# Mutating a nanobody against a Vibrio epimerase-family protein

The starting design is a nanobody (VHH) modelled against an NAD-dependent epimerase/dehydratase family protein from an unclassified Vibrio, possibly just one domain of it.

Target sequence: MKKVLVLGASGYVGSQLLPLLLEQGYQVTAAARHIDYLKARTEPHENLSLEYLDLADQVATQALVPDFDLIFFLVHGCSGIVN

Starting nanobody: DVQLVESGGGLVQAGGSLRLSCAASGFTISKYRMYWGRQAPGKGREWVSGISADLDTPAYASSVKGRFTISRDNAKNTLYLQMNNLKPEDTALYYCVKSGVYYLDNGRSDSPHPYWGQGTQVTVSS

The predicted pose of the binder on its target:
């Protein structure tokens, strides 16, 4: 099963992307700094996990990124896919 | 309730080996991403190596790849770091870290922030 990381997941793009990824059968981790806000805007799913991440924390970011096959980078004013 | 107790550090000559252990309690280690961080004197914290939940897929910082091996023993709820061909640059306080995970179902809801152990000192003399 492919594992997907969605960074900056709390915005509008994230709200549209997460259900689509889950429907495709990915195991999805959605990461954001404002974790309570993210929780309030996401529906529970067995293949979805949420994780706090401050991108300025290099150790936490380096620890998280290697676990994933695909990374969607959805920060304010910018979107992309990083492998 | 969560505890991480690192051990196995010490003084070793360059080229030597050490095996670090991290005994975990209060959670099931196989359910979480686990990693080792380190902090050398006068420097910031650095990620060293991690291991994925359930699949035990390892990852390594470029500075240690080929020399260090991360593993875990789920029956003992213990994480390991085998460190070979140690260099003076590896001198640091080594920390075991439990990832923070915030699942939407109640079975795995936990603290969203990483939990760091107190560390074990590794000193490599030349």
């Amino acid at each position: 099963m492919k594992k997907v990381l969605v960074l900056g997941a709390s915005g509008y793009v994230g709200s549209q992307l997460l259900p689509l990824l889950l429907e495709q059968g990915y195991q999805v981790t959605a990461a954001a700094r404002h974790i309570d806000y993210l929780k309030a805007r996401t529906e529970p799913h067995e293949n979805l996990s949420l994780e706090y991440l401050d991108l300025a924390d290099q150790v936490a970011t380096q620890a998280l990124v290697p676990d994933f096959d695909l990374i969607f980078f959805l920060v304010h004013g910018c979107s992309g896919i990083v492998n | 309730d969560v505890q991480l107790v690192e051990s196995g550090g010490g003084l070793v000559q360059a080229g030597g080996s050490l095996r670090l252990s991290c005994a975990a309690s209060g959670f099931t280690i196989s359910k979480y991403r686990m990693y080792w961080g380190r902090q050398a004197p006068g420097k910031g914290r650095e990620w060293v190596s991690g291991i994925s939940a359930d699949l035990d897929t390892p990852a390594y910082a470029s500075s240690v790849k080929g020399r260090f091996t991360i593993s875990r023993d789920n029956a003992k709820n213990t994480l390991y770091l085998q460190m070979n061909n140690l260099k003076p640059e590896d001198t640091a306080l080594y920390y075991c870290v439990k990832s923070g995970v915030y699942y939407l179902d109640n079975g795995r809801s936990d603290s969203p922030h990483p939990y760091w152990g107190q560390g074990t000192q590794v000193t490599v003399s030349s």

None of these binders was made or tested; all structures and binding effects are predictions. Numbering runs sequentially along each chain, not by an antibody scheme.

The nanobody's CDR3 loop lies along a target strand, where its Y102 forms a backbone hydrogen bond with target L50. In CDR1, R33 makes salt bridges with target E51 and D67. Binder Y35 and framework W47 rest against the target helix around A63.

## 1. Y103E

Y103 in CDR3 rests on target S49. With glutamate there, the mutant scores about level with the start, which remains the current lead. E103 finds no lasting contact, suggesting that the ring contributes little.

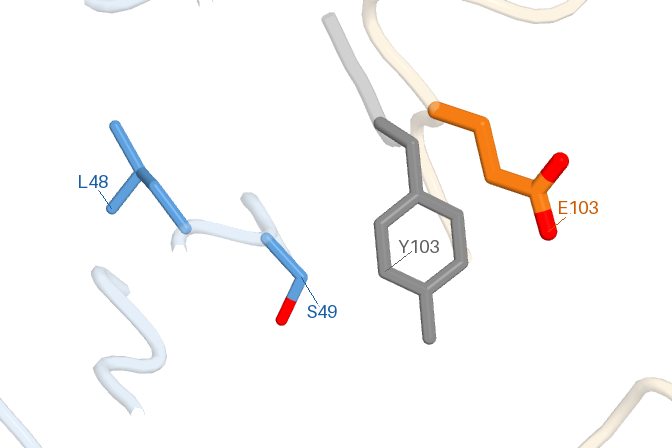
Y103E beside target L48 and S49, with the old side chain gray, the new one orange and target residues blue. These views use one predicted model apiece and draw its polar contacts as dashes; the discussion ignores those that don't recur across predictions.

## 2. H113Y

H113, also in CDR3, lies against target Y52. The tyrosine mutant ranks better and becomes the current lead. Y113 keeps that contact, while neighboring P112 gains a backbone hydrogen bond with target Y52. The larger ring may settle the loop against the strand.

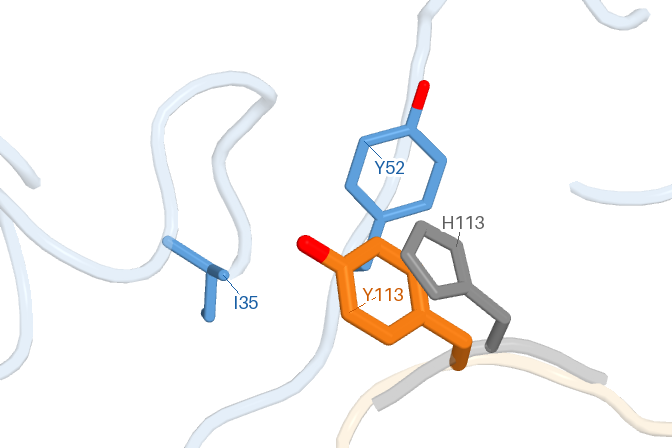
H113Y with target I35 and Y52.

## 3. Y35V

Valine replaces CDR1's Y35, which touches target A63. Predicted binding is much weaker. V35 still reaches that alanine, but the surrounding contacts shift, and binder R33 loses its salt bridge with target E51. A small, branched side chain probably cannot support this region as a ring does.

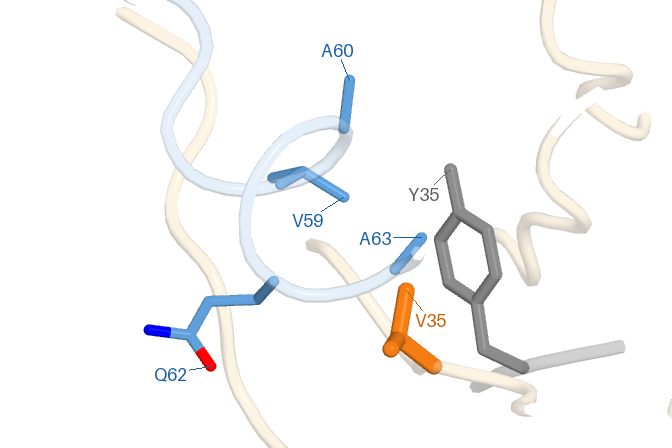
Y35V with target V59, A60, Q62 and A63.

## 4. Y102L

Binder Y102 sits against target K39 and L50 and bonds to the latter's backbone. The leucine mutant scores above the current lead and replaces it. L102 makes the same contacts, so these do not explain the gain.

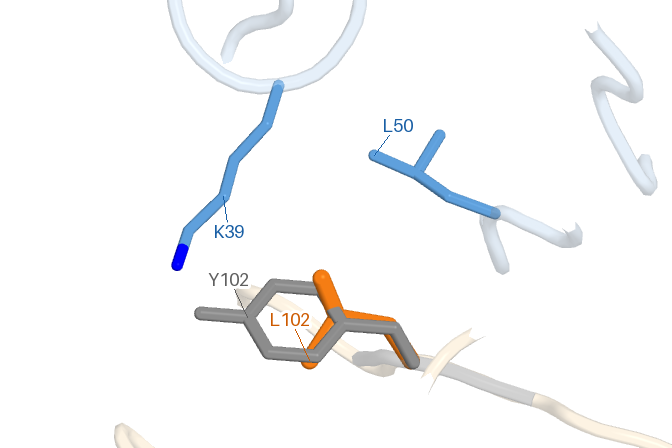
Y102L with target K39 and L50.

## 5. L102Y, L104Y, D105S and Y113G

Four CDR3 residues change together. L102 touches target K39 and L50; L104 covers those plus target T42 and P44; D105 meets target H45 and E46; and Y113 lies on target I35 and Y52. The mutant ranks worse.

Y102 retains the backbone bond, but the other new residues only graze the target, and binder P112 loses its backbone bond. Poorer packing at 104 and 113 is plausible, though no single mutation can be blamed.

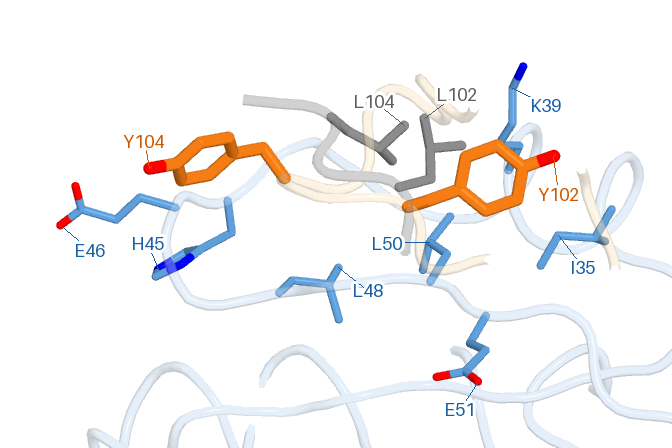
L104Y and L102Y amid target residues including K39, H45, L48 and L50.

## 6. P114M

Methionine takes the place of CDR3's P114, which brushes target Y52. By the model, this mutant is less likely to bind. M114 reaches target A60, but target Y52 loses its packing with binder Y113 and its backbone bond with binder P112. Proline's rigidity may keep those neighbors aligned.

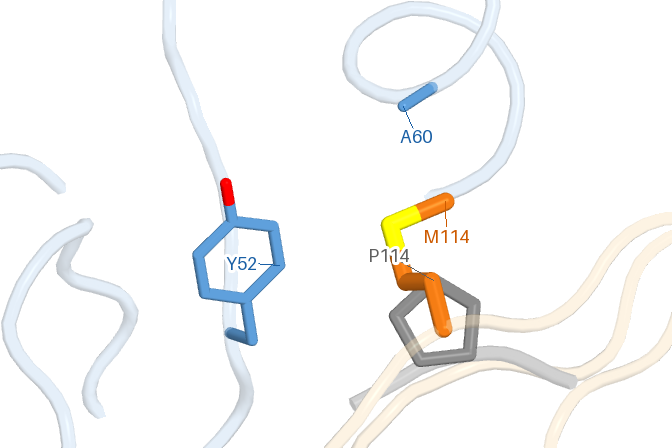
P114M with target Y52 and A60.

## 7. S52T, S99L, L102W and L104I

Binder S52 and S99 skim target D67 and E51, respectively, while binder L102 and L104 share target K39 and L50. Mutating all four gives a design that scores far below the current lead.

T52 now meets target D67, L99 reaches target A63, and W102 keeps the leucine's contacts, while I104 loses target K39. The added bulk may fit poorly, but the contacts reveal no clear cause.

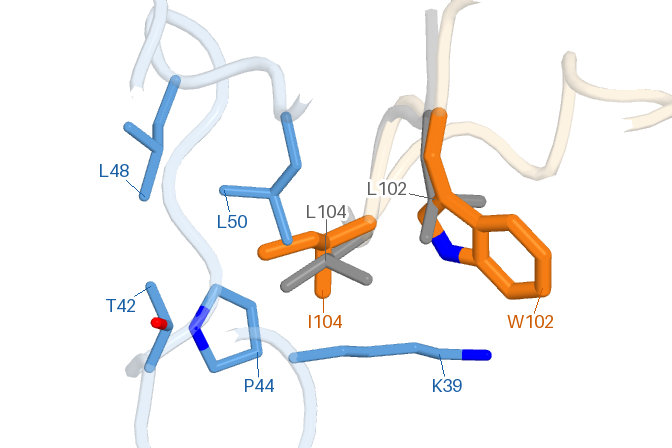
L104I and L102W with target K39, T42, P44, L48 and L50.

## 8. Y35F, L104I, D105N and Y113M

In the current lead, Y35 touches target A63, L104 and D105 line the target loop from T42 to E46, and Y113 meets target I35 and Y52. The combination is far inferior by the score.

F35 spreads along the helix and N105 gains hydrogen bonds with target L48 and S49, but I104 keeps only glancing contacts and M113 loses target I35. The new bonds apparently fail to offset the lost packing.

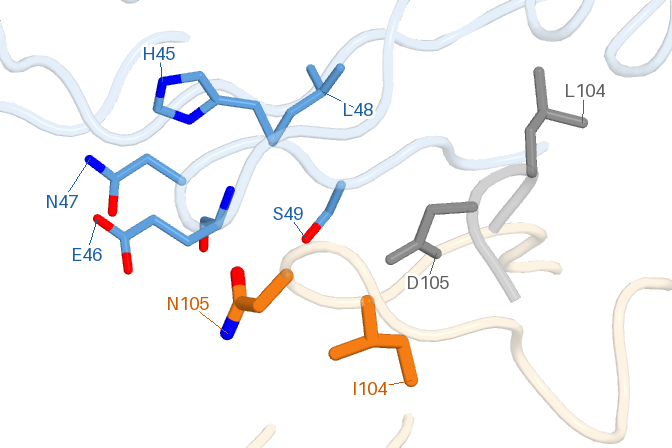
D105N and L104I with target H45 through S49, the old binder overlaid on the new pose.

## 9. G100A

Alanine adds a methyl group at CDR3's G100, which scarcely contacts target E51. The mutant ranks far worse. A100 only skims the strand, and binder P112 loses contact with target E51. The loop may need glycine's small size or unusual backbone freedom.

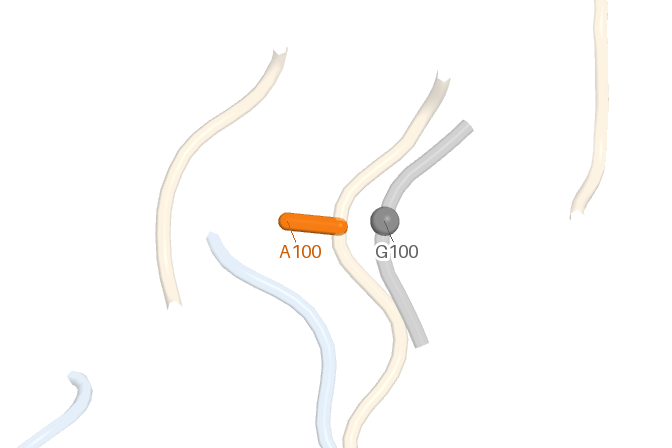
G100A, with no target residue near enough to draw.

## 10. R33S, S52F, S99L and D105Y

Binder R33 pairs with target E51 and D67, which binder S99 and S52 lightly touch, and binder D105 rests on target H45 and E46. With all four replaced, the model finds binding far less likely. It cannot place the mutant reliably, so new contacts are unknown. Losing the salt bridges is a reasonable suspect, but that change is not isolated.

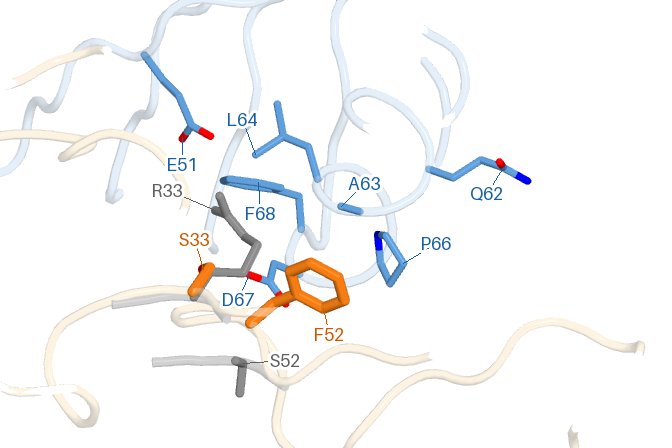
R33S and S52F overlaid on the earlier pose, near target residues including E51, L64 and D67.

## 11. S99G, G100A, L104A and Y113F

Binder S99 and G100 graze target E51, L104 covers the target patch around T42 and L50, and Y113 touches target I35 and Y52. This mutant is predicted to bind much more weakly.

G99, A100 and A104 make little or no contact, F113 retains only target Y52, and binder P112 loses its backbone bond. G100A is very costly alone and could account for much of the drop.

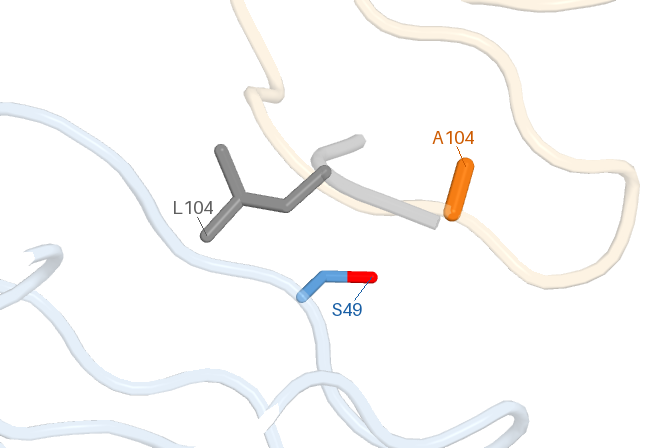
L104A with target S49, the old binder overlaid on the new pose.

## 12. Y35F

This mutation removes the hydroxyl from binder Y35, which contacts target A63. The ranking is essentially unchanged, and the current lead stays. F35 touches target V59 and A63. Set beside Y35V, this suggests that the ring matters and the hydroxyl is dispensable.

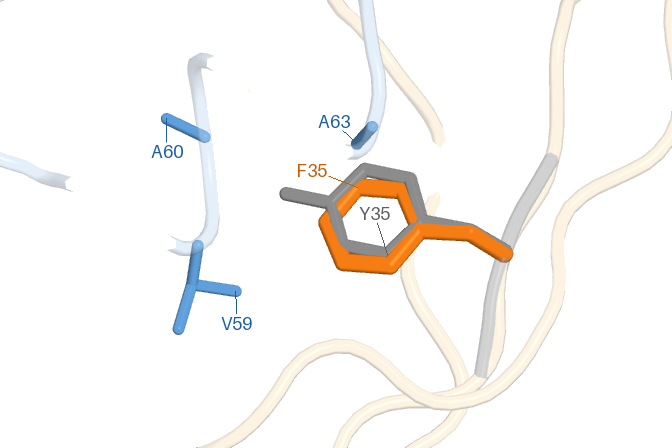
Y35F with target V59, A60 and A63.

## 13. G100R

Binder G100, marginally in touch with target E51, becomes arginine. The mutant scores far below the current lead. R100 forms no salt bridge with that glutamate, binder L104 loses target T42, and binder P112 loses its backbone bond. As with alanine, a side chain here seems to disturb the loop.

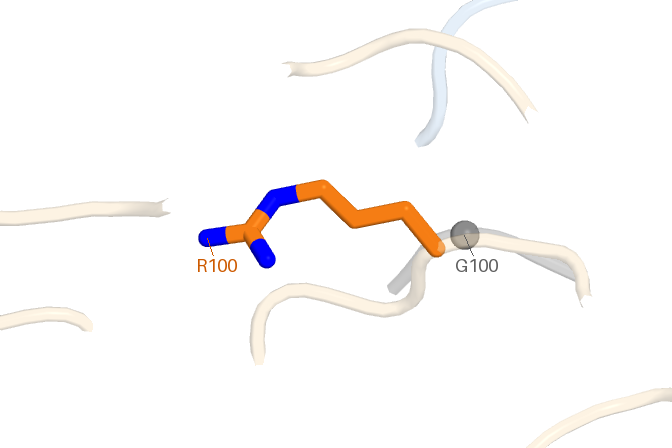
G100R, with no target residue within drawing range.

## 14. A53R, T57I, L104M and D105G

CDR2's A53 and T57 have no stable target contacts. Binder L104 touches target K39, T42, P44 and L50, and binder D105 meets target H45 and E46. The mutant is superior by the score, and all four mutations pass into the current lead.

R53 lies against target D67 with a hydrogen bond involving backbone, despite the like charge of nearby target K3. I57 rests on target P66. M104 contacts target T42, L48 and L50 and makes backbone bonds with target H45 and L48; G105 also bonds to the backbone of target H45. A broader CDR2 surface and closer CDR3 backbone pairing may both help, but their shares cannot be separated.

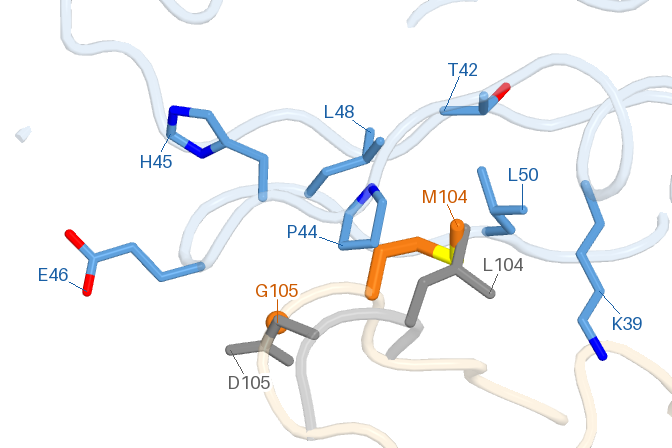
L104M and D105G with target residues including T42, H45, L48 and L50.

## 15. S52R

Arginine replaces binder S52, which now rests on target P66. The mutant ranks far worse. R52 gains a salt bridge with target D67 but approaches target K3, and binder W47 loses its hydrogen bond to target D57. A second large, positive side chain beside binder R53 may cause crowding and repulsion.

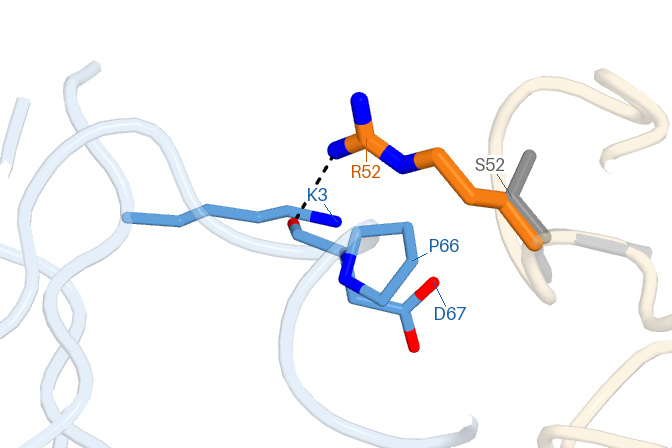
S52R with target K3, P66 and D67, the old binder overlaid on the new pose.

## 16. L102Y

Binder L102, on target K39 and L50, returns to tyrosine. Predicted binding is about the same, so the current lead keeps leucine. Y102 preserves the contacts, although binder M104 loses its backbone bond with target H45. Leucine's earlier advantage seems to depend on the surrounding sequence.

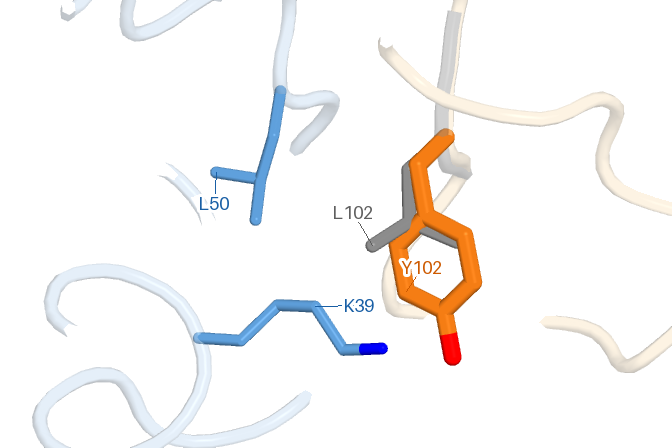
L102Y with target K39 and L50.

## 17. R53F

Phenylalanine replaces binder R53, which lies against target D67. The mutant is much less likely to bind, by the model. F53 makes no persistent contact, and binder W47 loses its bond to target D57. Arginine probably suits this acidic spot better than nonpolar phenylalanine or the original alanine, neither of which engages it.

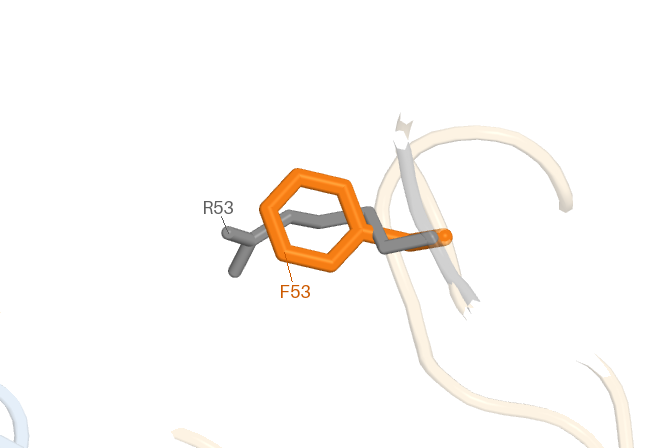
R53F, the old binder overlaid on the new pose, with no target residue close enough to show.

## 18. A59P

CDR2's A59 touches target V59 and Q62. With proline there, the mutant scores below the current lead. P59 contacts target P66 instead, binder Y35 loses target A60, and binder W47 again loses its hydrogen bond. Proline's constrained backbone may shift how the nanobody sits on the helix.

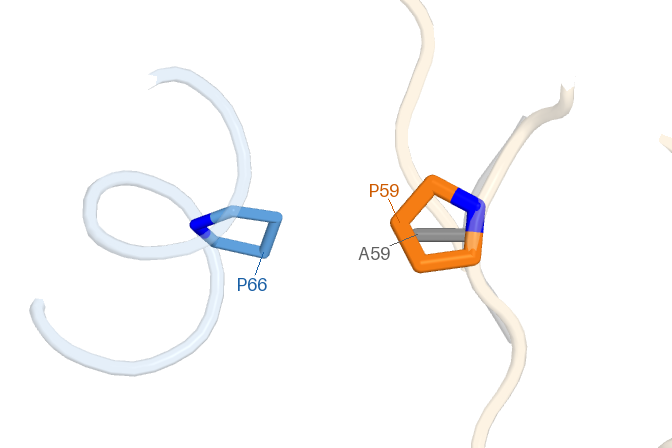
A59P with target P66, the old binder overlaid on the new pose.

## The final design

Mutant 14 is the best overall, carrying A53R, T57I, Y102L, L104M, D105G and H113Y. It ranks far better than the start, and its interface is predicted with confidence.

Final nanobody: DVQLVESGGGLVQAGGSLRLSCAASGFTISKYRMYWGRQAPGKGREWVSGISRDLDIPAYASSVKGRFTISRDNAKNTLYLQMNNLKPEDTALYYCVKSGVLYMGNGRSDSPYPYWGQGTQVTVSS

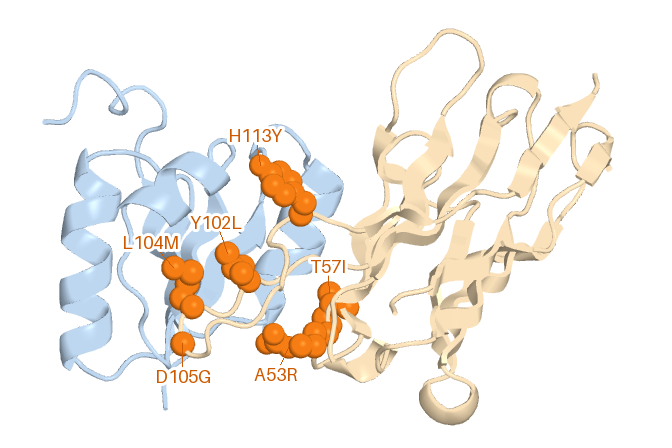
The final complex, with the target pale blue, the binder pale orange and side chains that differ from the start as orange spheres.

## What this target wants from a binder

The predictions favor a CDR3 that pairs its backbone with target H45, L48, L50 and Y52. That loop does best with glycine at 100, leucine at 102 (or tyrosine, in the final setting), tyrosine at 113 and proline at 114. Binder M104 and G105 are favored as part of a set with R53 and I57.

Elsewhere, the favored binder keeps R33 paired with target E51 and D67, arginine at 53 beside target D67, and an aromatic ring at 35 that joins W47 on the helix.

The predictions argue against side chains at binder position 100, valine at 35, arginine at 52, phenylalanine at 53 and proline at 59. They also caution against trading established packing or backbone bonds for a new contact.